Q: The target is the RNA-binding protein KhpA from the Microgenomates group.

Target sequence: MKEFINYLVSLIVDNPQDVEVSERILDEKSIQYIISANEKDIGKIIGKGGKIIQAIRNIVKVLAVKHDKQVRIEVA

Starting nanobody, numbered sequentially along the chain: QLQLVESGGGLVQAGGSMRLSCAASRNDDISYMGWHRQAPGKQRELVAKIVEDFPRYADSVKGRFTISRDNTKNTVYLQMNSLKVEDTAVYYCAARLYDSATYYWGQGTQVTVSS

Predicted complex (target, then binder):
């Protein structure tokens, strides 16, 4: 899932070389991902009203259910 | 509507230490807090940022500066050690609310490092 999030975000931003996704395992069923990118690209990742980041969460959650995981995604 | 108040700046000799503080005026769900700086004639640049307990640093300050956050007071700190003359700048606190791309900025605090 880490690589997939990196791929999606890299397609959206102007500076894909600055995209970094950190993974933290919270427990056996819970994983946190933190997206970092160029400061000029943060608005593109979040989107108006948070719509872009919420779309990213929705896609990733479909994959997480397939693997019996719960995911949290935050933007740094 | 979110107001940020910086404190702790001033004059310090090279090699010295200084701690900056930034308090948010409300206890809203702030997802991001960070420090940026602007030296004379230069563009504002990121120094450090933190979301939850995940800090990130500019390369120029790694190992010397530490960002930390007190969630009970919505306050972020920047501990600056081994200060250099090139760290001289106005330091601005920044924040974003949860899933918002809107940055709120403080008024800035001057940090001057003398040789």
């Amino acid at each position: 899932m880490k690589e997939f999030i990196n791929y999606l975000v890299s397609l959206i931003v102007d500076n894909p070389q600055d995209v970094e996704v950190s993974e933290r395992i919270l427990d056996e069923k819970s994983i946190q991902y933190i997206i970092s990118a160029n400061e000029k690209d943060i608005g593109k990742i979040i989107g108006k009203g948070g719509k872009i980041i919420q779309a990213i969460r929705n896609i990733v959650k479909v994959l997480a259910v397939k693997h019996d995981k719960q995911v949290r995604i935050e933007v740094a | 509507q979110l107001q940020l108040v910086e404190s702790g700046g001033g004059l310090v000799q090279a090699g010295g230490s200084m701690r900056l503080s930034c308090a948010a005026s409300r206890n809203d769900d702030i997802s991001y807090m960070g420090w940026h700086r602007q030296a004379p004639g230069k563009q504002r640049e990121l120094v450090a940022k933190i979301v939850e307990d995940f800090p990130r640093y500019a390369d120029s300050v790694k190992g010397r500066f530490t960002i930390s956050r007190d969630n009970t007071k919505n306050t972020v700190y920047l501990q600056m050690n081994s200060l250099k003359v090139e760290d001289t700048a106005v330091y601005y606190c920044a924040a974003r609310l949860y899933d918002s791309a809107t940055y709120y900025w403080g008024q800035g605090t001057q940090v001057t490092v003398s040789s």

A: All structures and binding effects discussed here are computed by a model rather than measured.

Q: What does Y32I do in the nanobody's CDR1?

A: Predicted affinity falls sharply. In the parent sequence, Y32 rests against target A76. Isoleucine may be a poor substitute for that broad ring, but the variant cannot be placed reliably on the target, so its contacts are unknown.

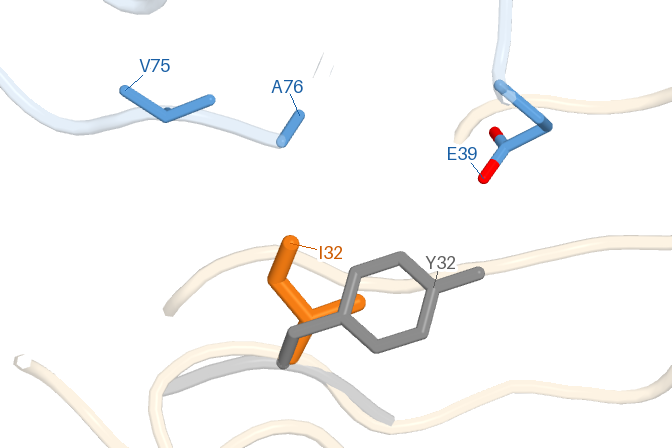
Y32I overlaid on the parent's pose, with the old side chain gray, the new one orange, and target E39, V75 and A76 blue. The close-ups each come from a single predicted structure, whose polar contacts are dashed; only those that persist from model to model count as bonds in the text.

Q: And R96V, in CDR3?

A: The predicted effect is negative. R96 hydrogen-bonds to the backbone of target V75 and A76, which a valine side chain cannot do. That is a plausible cause, although the variant's binding geometry is uncertain.

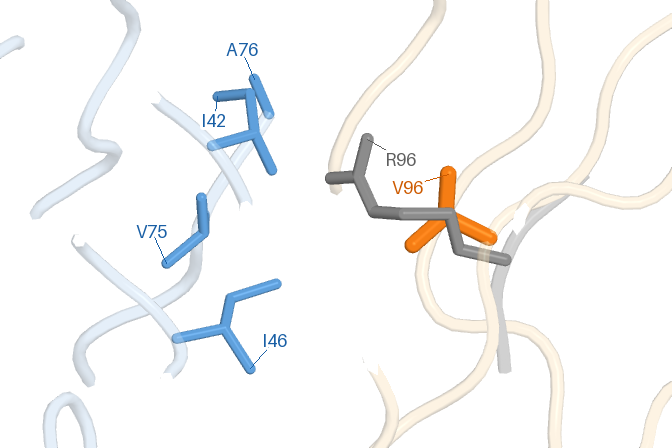
R96V overlaid on the parent's pose, near target I42, I46, V75 and A76.

Q: How does F54Y fare in CDR2?

A: It is a poorer predicted binder. F54 lies against target strand residues S22, R24 and I34. Tyrosine adds only a hydroxyl, and without a dependable model of the complex, the drop is unexplained.

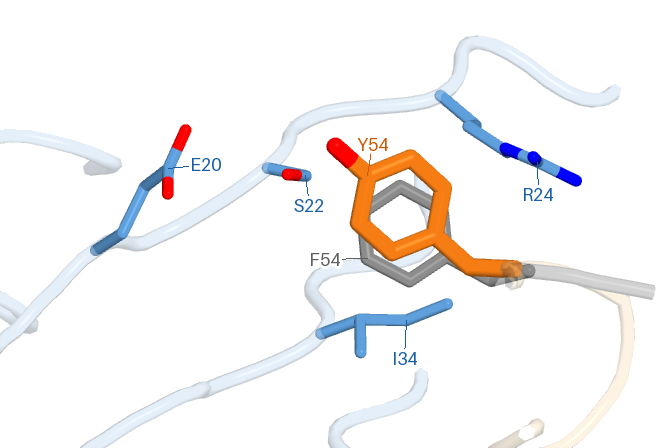
F54Y overlaid on the parent's pose, near target E20, S22, R24 and I34.

Q: What about E52N, R96K and Y103K together?

A: They are expected to reduce affinity greatly. E52 in CDR2 hydrogen-bonds to target Q32 and forms a salt bridge with R72. In CDR3, R96 holds the target backbone and Y103 hydrogen-bonds to target E39. The new contacts are unresolved, and no single mutation can be blamed.

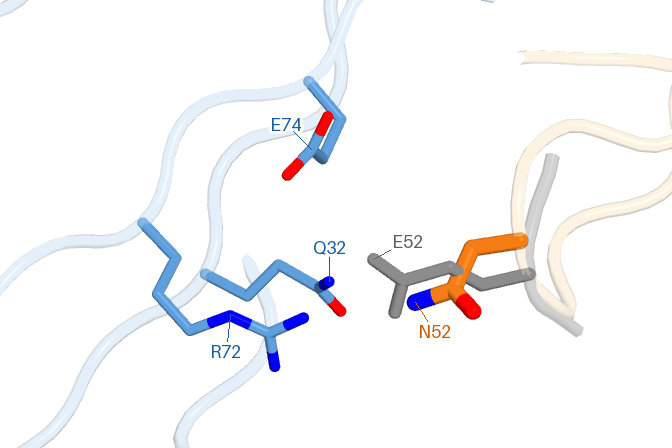
E52N overlaid on the parent's pose, near target Q32, R72 and E74.

Q: What happens with V51W in CDR2?

A: Predicted affinity falls. V51 touches target A76, and tryptophan may be too bulky for that space, though the model offers no trustworthy placement to confirm it.

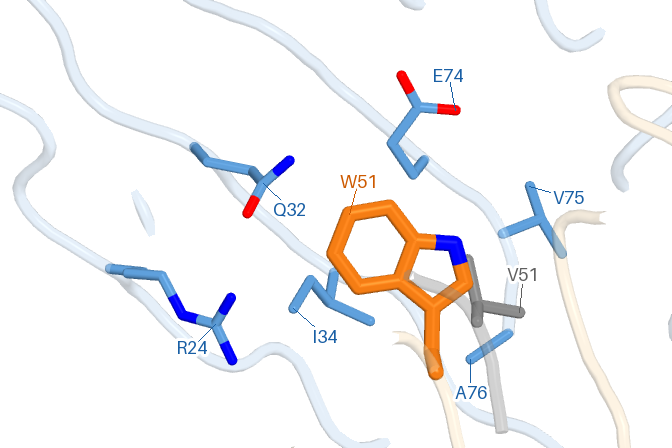
V51W with target R24, Q32, I34, E74, V75 and A76.

Q: And Y98R in CDR3?

A: Predicted affinity rises, and this variant becomes the parent sequence. Y98 hydrogen-bonds to target R57, whereas arginine forms a salt bridge with target E74. That attraction appears to outweigh the cost of bringing another positive charge near R57.

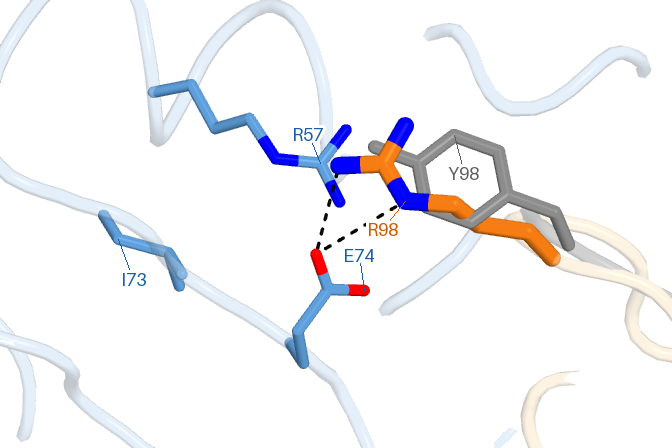
Y98R with target R57, I73 and E74.

Q: What does F54Y do with R98 in place?

A: Predicted affinity is essentially unchanged, so F54 stays. Phenylalanine here contacts target S22 and I34. Tyrosine keeps both, reaches R24 and hydrogen-bonds to S22, without a net benefit. The same mutation is unfavorable in the starting sequence, so its effect seems to depend on context.

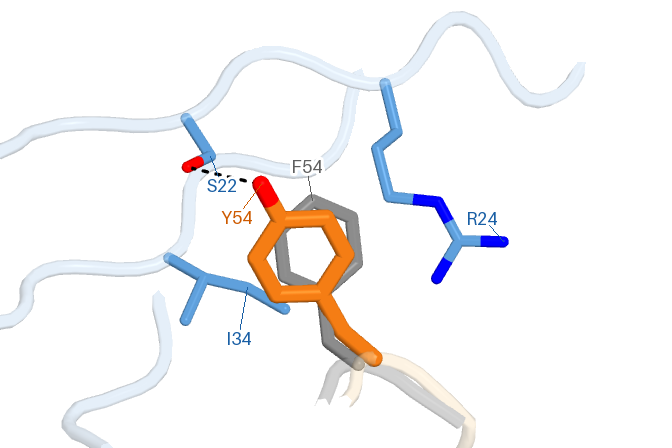
F54Y with target S22, R24 and I34.

Q: How about Y103V in CDR3?

A: This variant is inferior by the score. Valine gives up tyrosine's hydrogen bond to target E39 and finds no lasting contact. Binder K49 also loses its hydrogen bonds to target S36 and the A76 backbone, so part of the cost may be indirect.

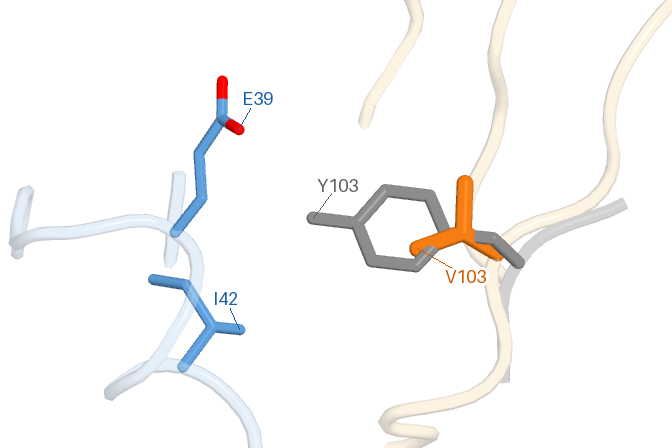
Y103V with target E39 and I42.

Q: What comes of combining D53W, F54Y and R56K in CDR2?

A: The predicted effect is positive, and all three enter the parent sequence. Position 53 trades a salt bridge with target R24 for a large ring that covers S22, E23, R24 and I34 and hydrogen-bonds to Q32. Y54 extends its packing from target S22 and I34 to S36 and A76, and hydrogen-bonds to E20. K56 preserves the salt bridge with target E20. Broader coverage of the strands probably helps, but the individual contributions are not separated.

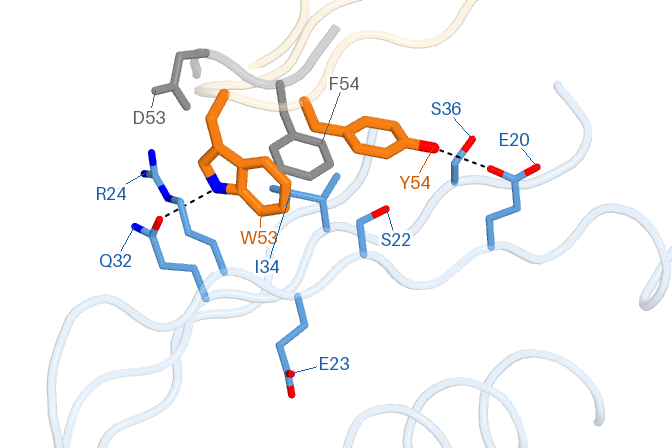
F54Y and D53W with target E20, S22, E23, R24, Q32, I34 and S36.

Q: And E52G, W53D and A101V?

A: Predicted affinity drops steeply. Glycine loses E52's bonds to target Q32 and R72, while aspartate replaces W53's broad packing with the salt bridge to target R24. In CDR3, valine sits more closely against target G43 and I46 than alanine does. Elsewhere, binder K49 and R96 lose hydrogen bonds to target S36 and A76, respectively. The CDR2 losses may dominate, and valine's own effect remains unknown.

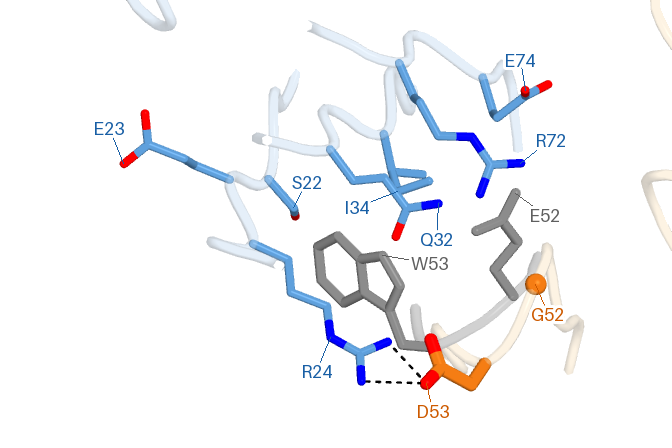
W53D and E52G with target S22, R24, Q32, I34, R72 and E74.

Q: What does reversing the charge with R98D do?

A: It is expected to reduce affinity. Aspartate removes the like-charge pairing with target R57, but loses the salt bridge to E74 and has no stable partner. Binder A101 settles against target I46, apparently without compensating. Arginine's reach and positive charge seem the better match.

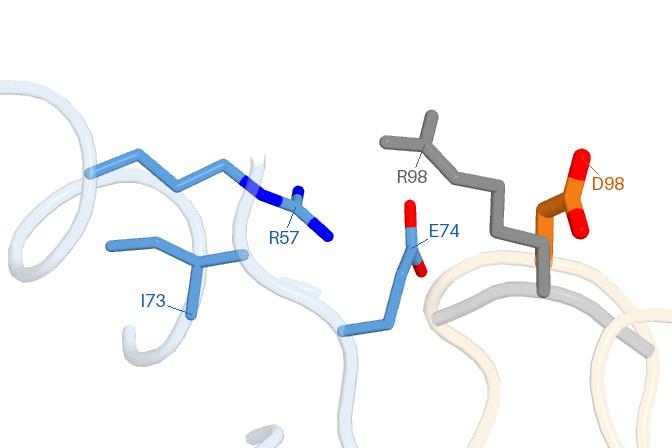
R98D with target R57, I73 and E74.

Q: And the opposite reversal next door, D99R?

A: The predicted effect is strongly negative. D99 lies against target helix residue I53 and forms a salt bridge with R57, despite being near the acidic E74. Arginine gains a backbone hydrogen bond with target G50 and a hydrogen bond to Q54, but puts a positive charge beside R57. Turning attraction into repulsion likely outweighs those bonds and the added packing by binder V51, E52 and R96.

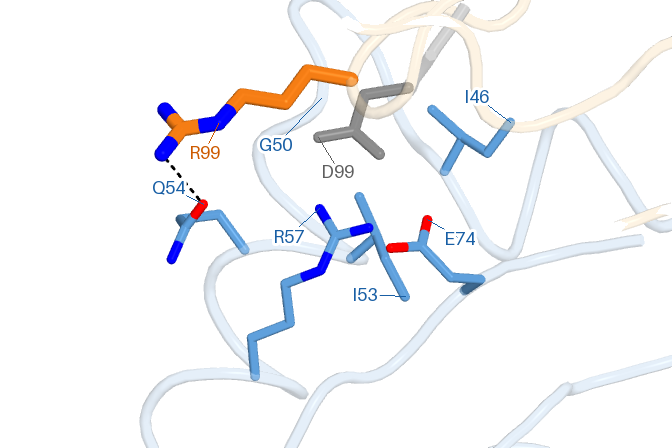
D99R with target G50, I53, Q54, R57 and E74.

Q: How does S100G in CDR3 compare?

A: It is a poorer predicted binder. Serine and glycine both merely graze target I46, so direct contacts do not explain it. Glycine may loosen the loop, and binder R98 now lies near the similarly charged target R72.

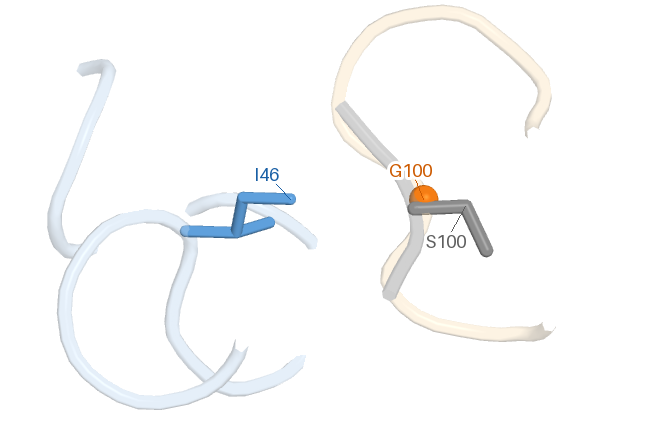
S100G with target I46.

Q: What about Y32L, D99S and Y103R?

A: The variant is far inferior by the score. Leucine retains Y32's contact with target A76, and R103 turns a marginal contact with target E39 into a salt bridge. Serine hydrogen-bonds to target R57 and, through its backbone, to G50, but lacks D99's salt bridge and packing against target I53. Binder V51, E52 and R96 gain packing, while K49 loses contacts with target S36 and A76. Removing D99's charge is a plausible contributor, though it is not isolated here.

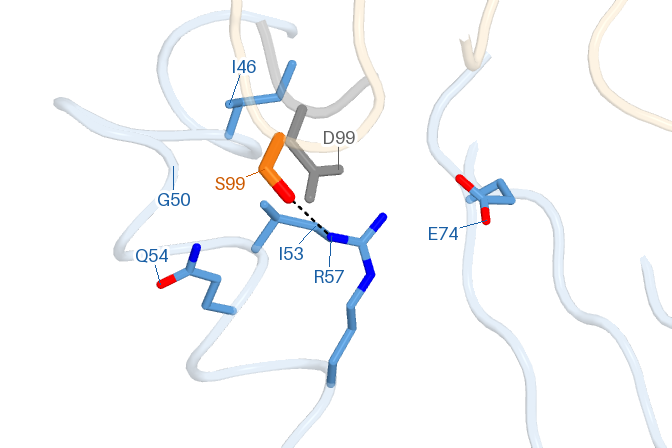
D99S with target G50, I53, Q54, R57 and E74.

Q: And W53D, K56R and T102E?

A: Predicted affinity falls a long way. Position 53 again exchanges wide strand coverage for a salt bridge with target R24. Either residue at 56 pairs with target E20, and neither at CDR3 position 102 makes a persistent contact. Binder Y54 shifts its hydrogen bond from target E20 to S22 and leaves S36 and A76. The contacts point toward the missing tryptophan, without excluding the other mutations.

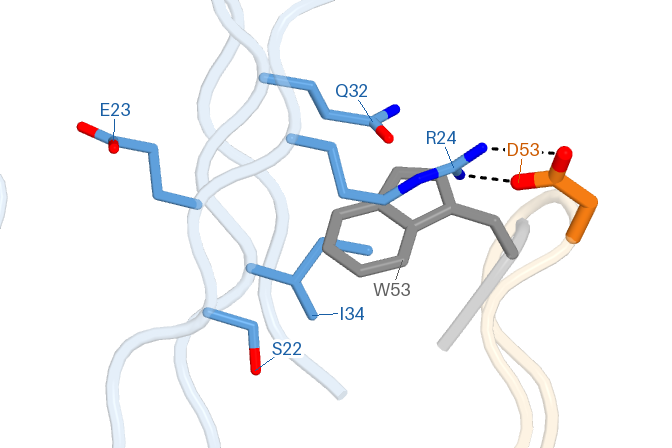
W53D with target S22, E23, R24, Q32 and I34.

Q: What does E52T do by itself?

A: The predicted effect is negative. Threonine only brushes target Q32 and I34, losing the hydrogen bond to Q32 and salt bridge to R72. Glutamate's length and charge appear worth its proximity to the negative target E74.

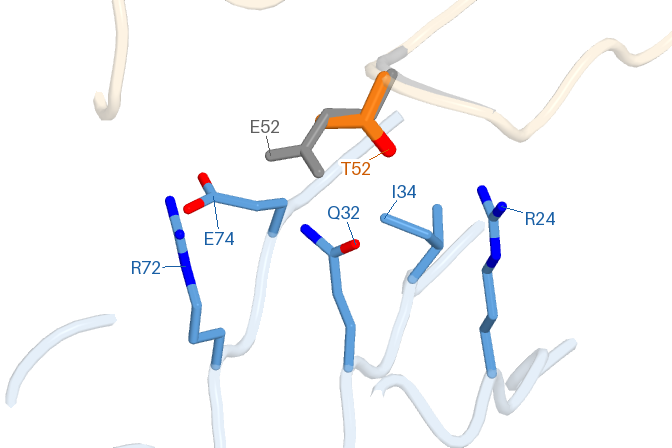
E52T with target R24, Q32, I34, R72 and E74.

Q: How does R98Y behave in this parent sequence?

A: It is a much poorer predicted binder. Tyrosine cannot form arginine's salt bridge with target E74, and the variant has no reliably modelled position. This agrees with the earlier preference for arginine.

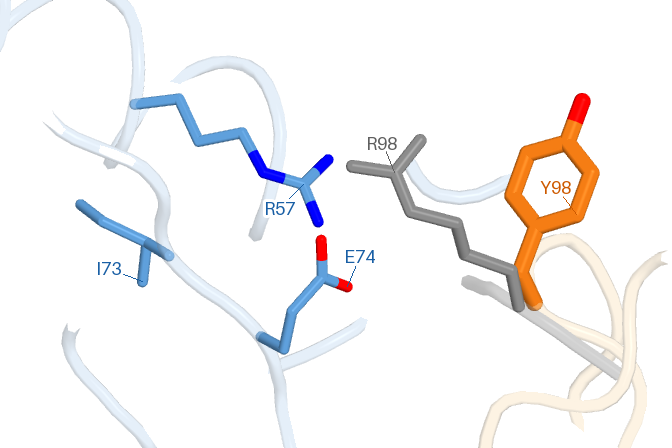
R98Y overlaid on the parent's pose, near target R57, I73 and E74.

Q: And P55I in CDR2?

A: It is expected to enhance affinity and is carried forward. Neither proline nor isoleucine consistently touches the target, so contacts do not account for the gain. Releasing proline's backbone constraint might help its neighbors settle, but that is conjecture.

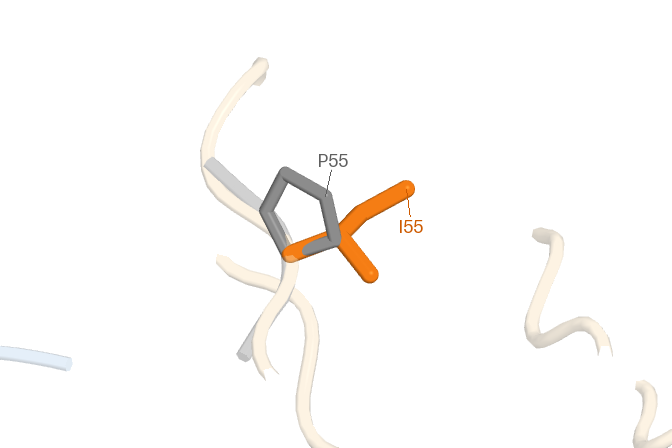
P55I, with no target residue close enough to be drawn.

Q: Which design comes out best overall?

A: The one carrying D53W, F54Y, P55I, R56K and Y98R. It is a far better predicted binder than the start, with a confidently modelled interface.

Its sequence: QLQLVESGGGLVQAGGSMRLSCAASRNDDISYMGWHRQAPGKQRELVAKIVEWYIKYADSVKGRFTISRDNTKNTVYLQMNSLKVEDTAVYYCAARLRDSATYYWGQGTQVTVSS

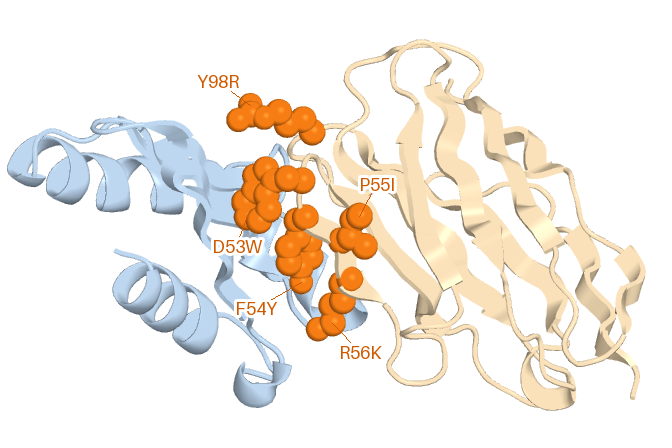
The final complex, with the target pale blue, the binder pale orange and side chains that differ from the start as orange spheres.

Q: What does this target want from a binder?

A: The predictions favor aromatic coverage of the target strands around S22, R24 and I34, supplied by binder W53 and Y54. Complementary charges surround it: binder E52 pairs with target R72, and binder K56 with target E20. In CDR3, they favor a long, positive side chain at 98 for target E74, and an acidic one at 99 for target R57. Binder Y32, K49, V51 and R96 gather around target A76, providing packing and backbone hydrogen bonds, while binder A101 meets target I46. Isoleucine is preferred to proline at 55, without direct contact.

The predictions argue against reversing the charge at 98 or 99, putting short neutral residues at 52 or 96, and using tryptophan at 51, glycine at 100 or valine at 103.